# Nanobody design against a bacterial DUF507 family protein

The target is a bacterial DUF507 family protein.

Target sequence: MRVPKGWISVLAKEIIKGLCEKKLVDLNKPEEEVVRSTDKLILDELMAEDIINKEVREMLSEYDTQIERGNLDYRRLFELTKRKLVRERDIIL

Starting nanobody (sequential numbering, as for the target): QVQLQESGGGLVQAGGSLRLSCAVSGINSSDAGTYWYRQAPGKQRELVAIILPLSVTDYADSAKGRFTISRDNTKNTVYLQMDNLKPEDTAVYYCNAVRNGVNYWGQGTQVTVSS

Folding the sequences together gives this model.
Amino acid sequence: MRVPKGWISVLAKEIIKGLCEKKLVDLNKPEEEVVRSTDKLILDELMAEDIINKEVREMLSEYDTQIERGNLDYRRLFELTKRKLVRERDIIL
Amino acid sequence: QVQLQESGGGLVQAGGSLRLSCAVSGINSSDAGTYWYRQAPGKQRELVAIILPLSVTDYADSAKGRFTISRDNTKNTVYLQMDNLKPEDTAVYYCNAVRNGVNYWGQGTQVTVSS
């Protein structure tokens, strides 16, 4: 994970605090519990995409020579591969 | 072990079509990057098309719009559909597969386009 855990927790607190101050939400649970749940949701989302990106890079790394020699567009191939992998695994990003 | 067998080459009139086949044995073609290359007499071997795992495809500029690479997983076979053929497409066409860092090559199939 490339984002420090303390940063995610701070972000979760600020999001919940801001929503409550603007009266956009009305908490029916302790704020601390809601912040922990938000923290977990943000972490899970970041980890899911990082895992996918790493996997796509690993898949394409085997073909680096051919992609370079064929003068093919690595970024295009990365995005197409990622899109298909996300669809195949039924992941929501 | 792993074998690639090209077929479908031959003599065709300019403007015609051919479909090359690369039958793969010993590995699942869906798990490999598979390529079509060609080499004309006196010229360097050049990439024509690529199909990667998850059926991600791309083409060299010379092939775009005229050639289509595809895979049939039930037959473990990769195809190159070549349309609107020109005399300059005359070459030996080679199938190449890459899996786990290992390259596998077929022996090639001759395509000759007459004017």

All structures and binding effects here are computed rather than measured, and may be mistaken.

## 1. Binder positions 54 and 59

With two CDR2 substitutions, L to Y at position 54 and Y to P at position 59, the modelled interface deteriorates. In the starting design, L54 rests against target M59, K84 and L85, with a backbone hydrogen bond to K84, while Y59 only grazes target L72. The variant cannot be placed reliably, so neither substitution can be singled out.

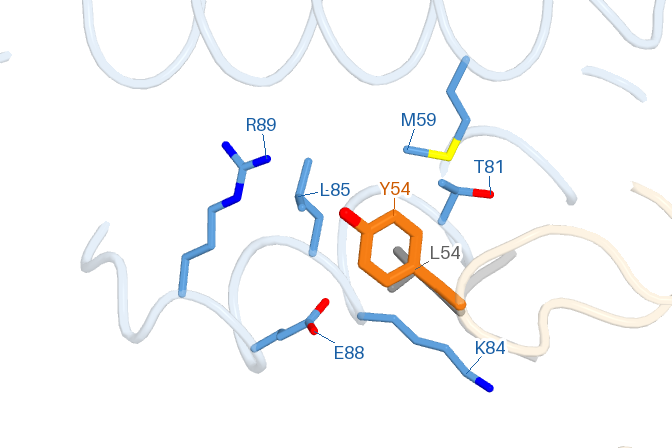
L to Y at position 54 near target M59, K84 and L85, with the old side chain gray, the new one orange and target residues blue. Here and below, any dashes link polar atoms that lie close in one sampled model; only those that persist from model to model count as bonds in the text.

## 2. Binder positions 50 and 58

The modelled interface deteriorates sharply with I to F at position 50 and D to I at position 58. Both original CDR2 residues contact target L72, and D58 also meets L77 and forms a salt bridge with R76. No dependable binding arrangement emerges; crowding or the lost charge could be responsible.

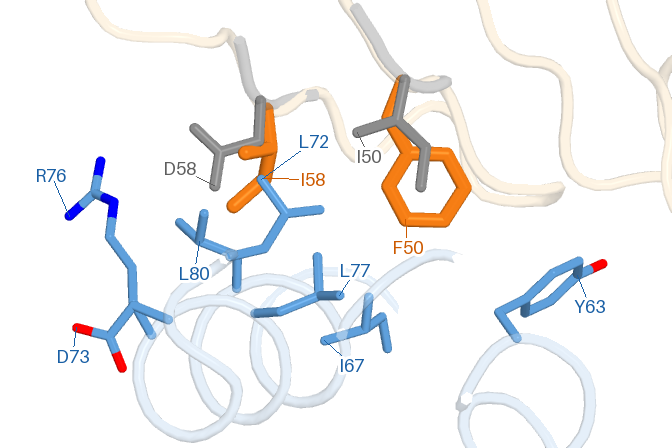
I to F at position 50 and D to I at position 58, with target L72, R76 and L77.

## 3. Binder positions 98 and 103

Combining V to Q at position 98 with N to D at position 103, both in CDR3, improves the modelled interface. V98 lies against target E62 and Y63; glutamine keeps the Y63 contact and hydrogen-bonds to the E62 backbone. Position 103 only brushes target Q66 either way. The new bond is a plausible but unisolated cause, and both substitutions enter the incumbent, the best design so far.

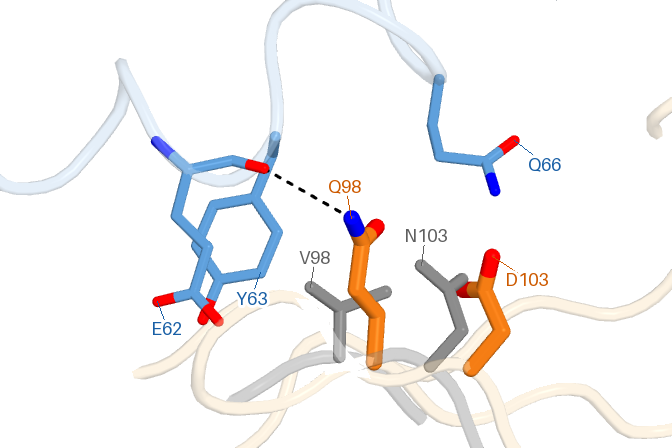
V to Q at position 98 and N to D at position 103, with target E62, Y63 and Q66.

## 4. Binder position 54

L to P at position 54 makes the modelled interface deteriorate. Proline still touches target K84 but leaves M59 and L85, and the backbone hydrogen bonds from binder positions 54 and 55 to K84 disappear. Its ring may constrain the loop unfavorably.

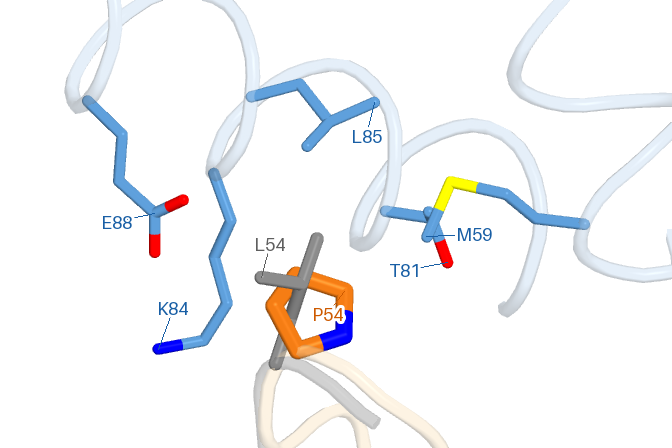
L to P at position 54, with target M59, K84 and L85.

## 5. Binder position 98

After Q to H at position 98, the modelled interface is essentially unchanged. Histidine preserves the bond to the target's E62 backbone and the Y63 contact, and adds packing against E62. The two polar side chains appear interchangeable here, and the incumbent keeps Q98.

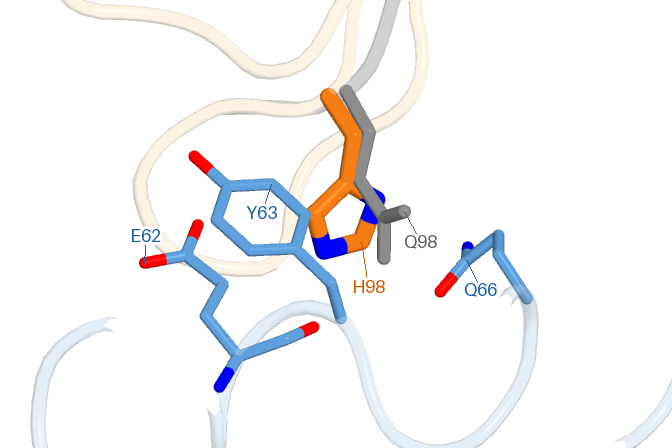
Q to H at position 98, with target E62, Y63 and Q66.

## 6. Binder positions 50 and 52

I to V at position 50 and L to T at position 52 cause the modelled interface to deteriorate severely. In the incumbent, these CDR2 residues cover target L72 and Y63, respectively. The variant has no credible placement, perhaps because the smaller side chains offer too little hydrophobic surface.

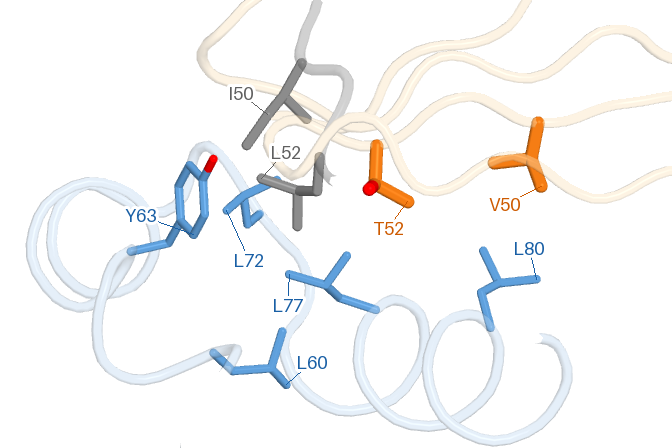
I to V at position 50 and L to T at position 52, with target Y63 and L72.

## 7. Binder position 58

With D to L at position 58 alone, the modelled interface deteriorates sharply. Aspartate sits against target L72 and L77 while pairing with R76, whereas the leucine variant finds no reliable fit. Despite the neighboring leucines, a bulkier nonpolar side chain seems unsuited to this partly charged site.

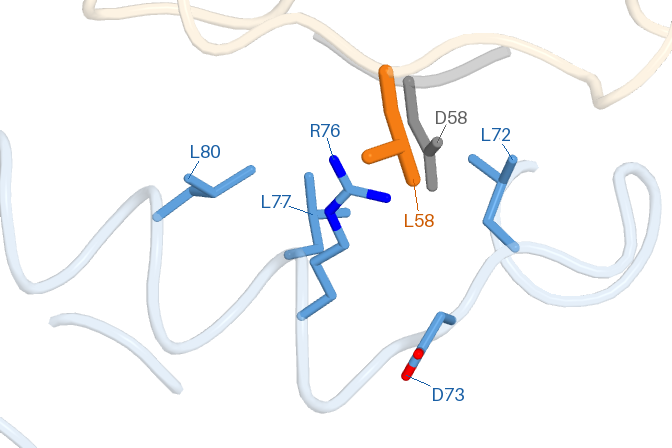
D to L at position 58, with target L72, R76 and L77.

## 8. Binder positions 58 and 101

The modelled interface holds steady under D to S at position 58 and G to R at position 101. Serine retains target L72 and L77 but loses the R76 salt bridge, and binder T57 loses its backbone bond to R76. In CDR3, R101 keeps glycine's backbone bond to target E62 and also leans against it. Either a small polar residue suffices at 58 or arginine offsets the loss. Neither substitution is kept.

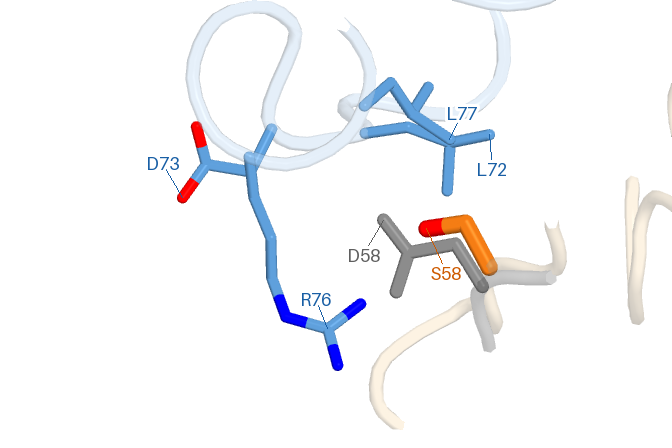
D to S at position 58, with target L72, R76 and L77.

## 9. Binder position 35

Y to I at position 35, in CDR1, improves the modelled interface and joins the incumbent. Both side chains contact target Q66, but hydrogen bonds appear elsewhere: binder D58 reaches the target's D73 backbone, and the backbones of binder Q98 and R99 bond to Y63 and E62, respectively. Although framework L47 leaves target G70, the smaller residue may let the nanobody settle closer.

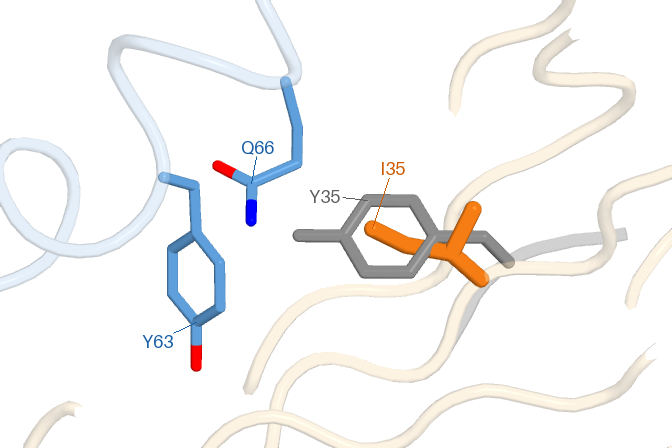
Y to I at position 35, with target Y63 and Q66.

## 10. Binder positions 56 and 59

Under V to D at position 56 and Y to T at position 59, the modelled interface deteriorates greatly. V56, in CDR2, nestles among target L77, L80, T81 and K84. Aspartate gives up L77 but gains hydrogen bonding to T81 and a salt bridge with K84; position 59 remains peripheral. Burying a charge may cost more than these bonds return, though T59 could also contribute.

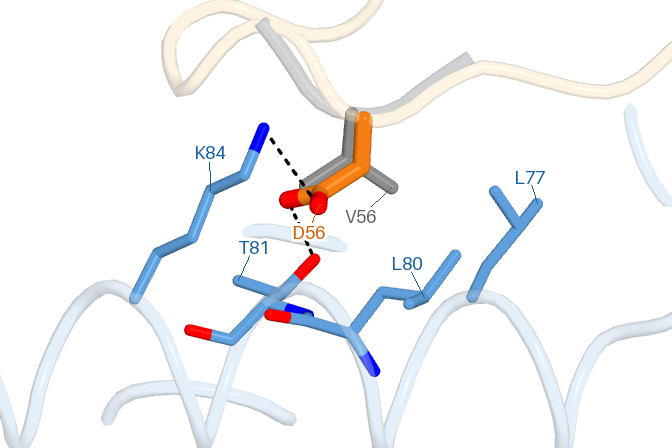
V to D at position 56, with target L77, L80, T81 and K84.

## 11. Binder positions 53 and 54

P to D at position 53 and L to I at position 54 together make the modelled interface deteriorate sharply. P53 rests on target Y63, which aspartate scarcely reaches. I54 keeps leucine's contacts and adds target T81, while binder S55 and V56 disengage from K84. Losing proline's packing and rigidity is a possible explanation.

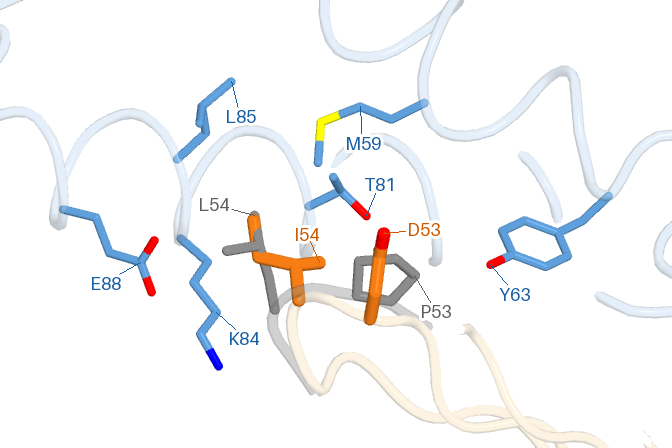
P to D at position 53 and L to I at position 54, with target M59, Y63, K84 and L85.

## 12. Binder positions 98 and 101

The modelled interface improves with Q to H at position 98 and G to R at position 101, and both pass into the incumbent. H98 preserves glutamine's contacts with target E62, Y63 and Q66 and adds a further hydrogen bond to E62. R101 retains the backbone bond to E62, binder R99 loses its own, and L47 regains target G70. Neither substitution brought a net gain in rounds 5 and 8, so the benefit may depend on their pairing or on I35.

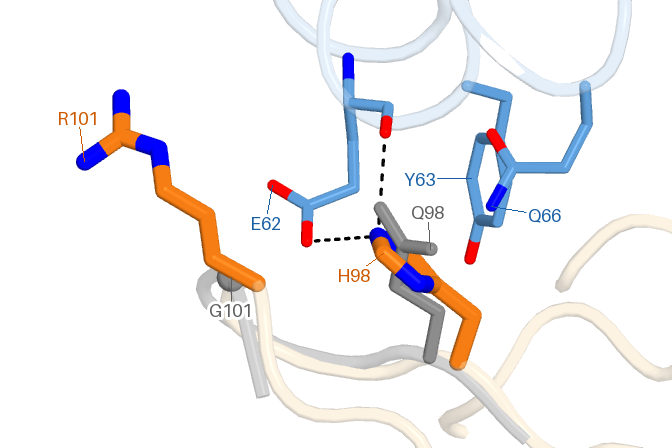
Q to H at position 98 and G to R at position 101, with target E62, Y63 and Q66.

## 13. Binder positions 52 and 103

With L to D at position 52 and D to E at position 103, the modelled interface deteriorates severely. D52 trades leucine's packing against target Y63 for a hydrogen bond to T81, and nearby CDR2 contacts rearrange. Position 103 stays marginal, so a charge in place of the hydrophobic contact is the likelier cause.

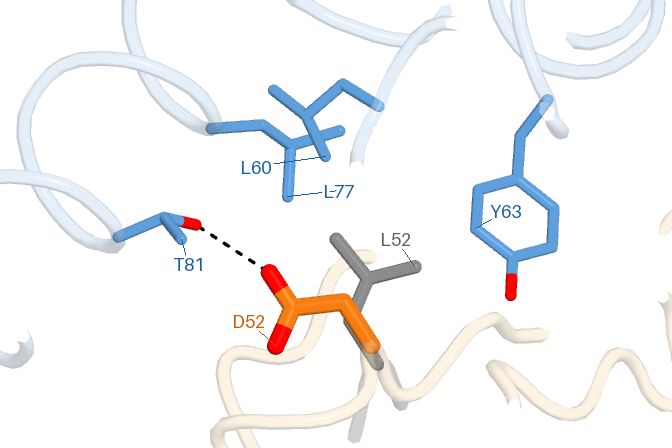
L to D at position 52, with target L60, Y63, L77 and T81.

## 14. Binder positions 33 and 53

G to Y at position 33 and P to Y at position 53 make the modelled interface deteriorate greatly. Both original residues engage target Y63, G33 of CDR1 through a backbone hydrogen bond and P53 through packing. The variant's placement is unresolved, and the added rings may simply lack room.

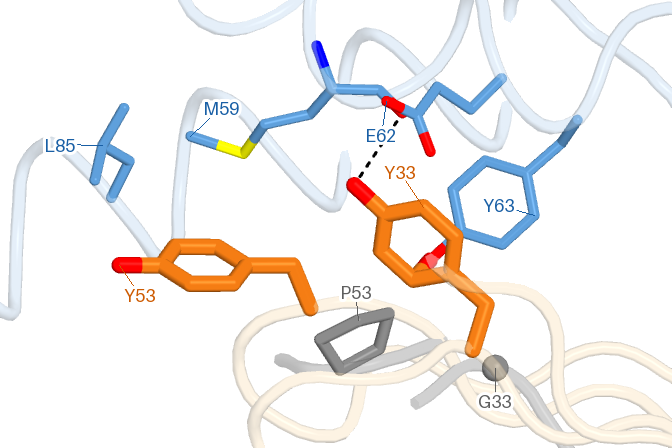
G to Y at position 33 and P to Y at position 53, with target M59, E62 and Y63.

## 15. Binder positions 54 and 100

L to I at position 54 with N to K at position 100 leaves the modelled interface about level, and the incumbent stands. K100, in CDR3, keeps asparagine's backbone bond to target E62. Isoleucine again adds target T81 as binder S55 and V56 release K84. Its tolerance here points toward D53 as the main liability in round 11.

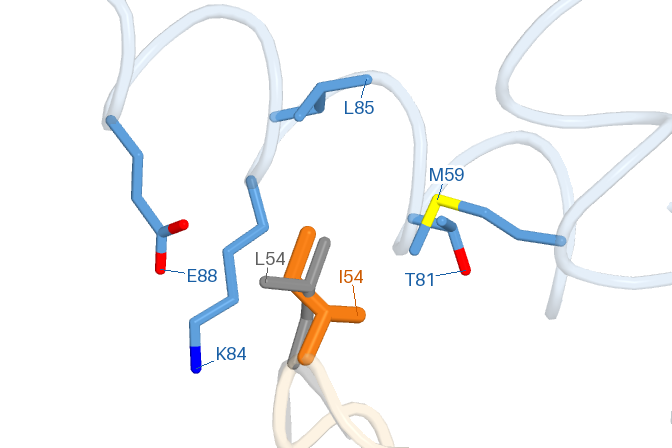
L to I at position 54, with target M59, T81, K84 and L85.

## 16. Binder position 54

The modelled interface changes little with L to Q at position 54, which is not retained. Glutamine loses the packing against target M59, K84 and L85, and binder S55 loses its bond to K84. Unlike proline, however, Q54 keeps its own backbone bond to K84, suggesting that the main chain matters more here than the side chain.

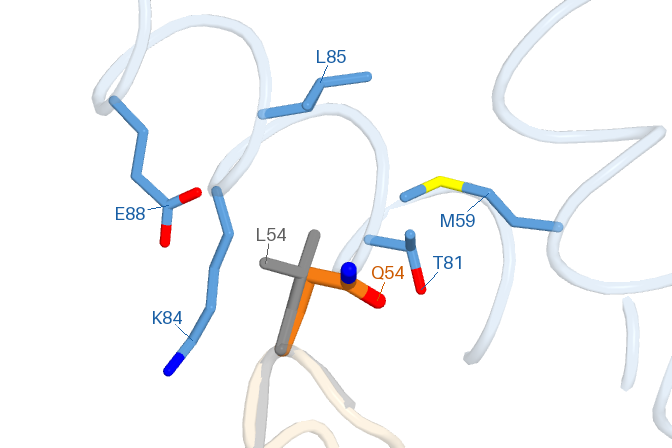
L to Q at position 54, with target M59, K84 and L85.

## 17. Binder position 35

Substituting I to R at position 35 makes the modelled interface deteriorate sharply. Isoleucine fits against target Q66, but the arginine variant yields no trustworthy complex. Together with round 9, this suggests that the site prefers a compact, uncharged residue.

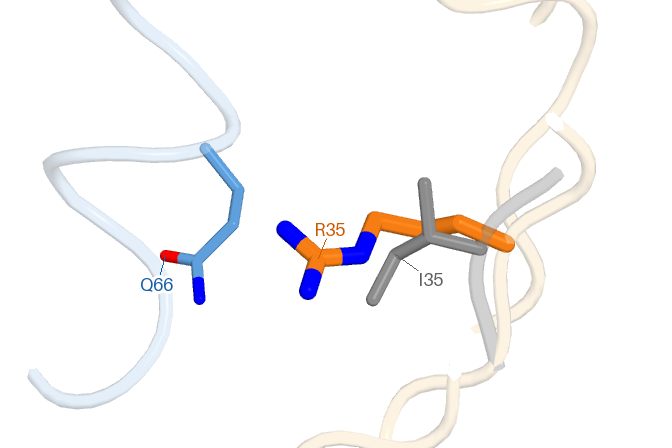
I to R at position 35, with target Q66.

## 18. Binder positions 33 and 98

With G to D at position 33 and H to L at position 98, the modelled interface deteriorates greatly. D33 replaces glycine's backbone bond to target Y63 with side-chain bonding and packing. L98 still touches target E62 and Y63 but loses all of histidine's hydrogen bonds, and binder D58 releases the D73 backbone. The lost polar network is a likely factor, though D33 may share responsibility.

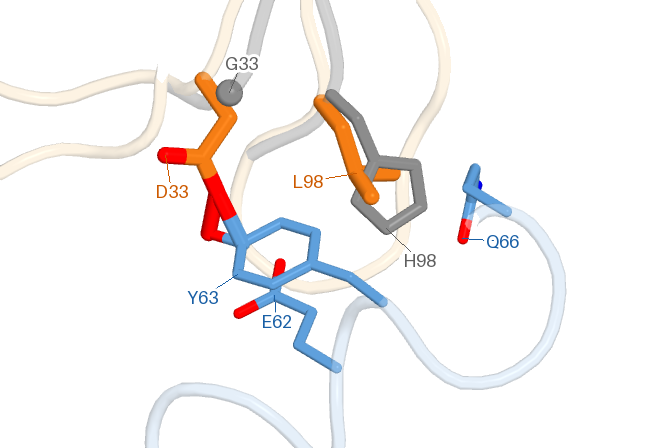
G to D at position 33 and H to L at position 98, with target E62, Y63 and Q66.

## Final design and target preferences

The best design comes from round 12 and carries I35, H98, R101 and D103. Its modelled interface is greatly improved over the start, although the predicted arrangement is only moderately certain.

Final sequence: QVQLQESGGGLVQAGGSLRLSCAVSGINSSDAGTIWYRQAPGKQRELVAIILPLSVTDYADSAKGRFTISRDNTKNTVYLQMDNLKPEDTAVYYCNAHRNRVDYWGQGTQVTVSS

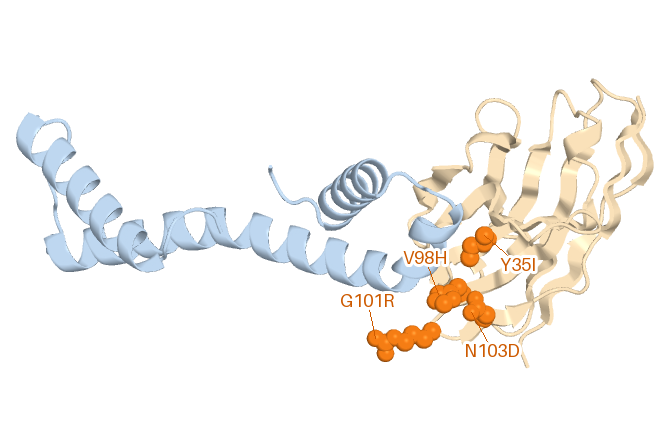
The final complex, with the target pale blue, the binder pale orange and side chains that differ from the start as orange spheres.

Around target E62, Y63 and Q66, the predictions favor a polar hydrogen-bonding residue at binder position 98, best as histidine alongside R101, and a compact hydrophobic residue at 35. They also favor keeping G33, L52 and P53 against Y63, while positions 100 and 101 hold E62 through their backbones.

Along the rest of CDR2, they favor keeping I50, nonpolar V56 against target L77 and L80, and a small polar residue at 58, where aspartate pairs with R76. Position 54 accepts varied side chains that preserve its backbone bond to target K84.

The predictions disfavor arginine at 35, proline at 54 and leucine at 58. Less certainly, because they appear only in paired substitutions, they also argue against aspartate at 33, 52, 53 or 56 and added aromatic bulk at 33, 50 or 53.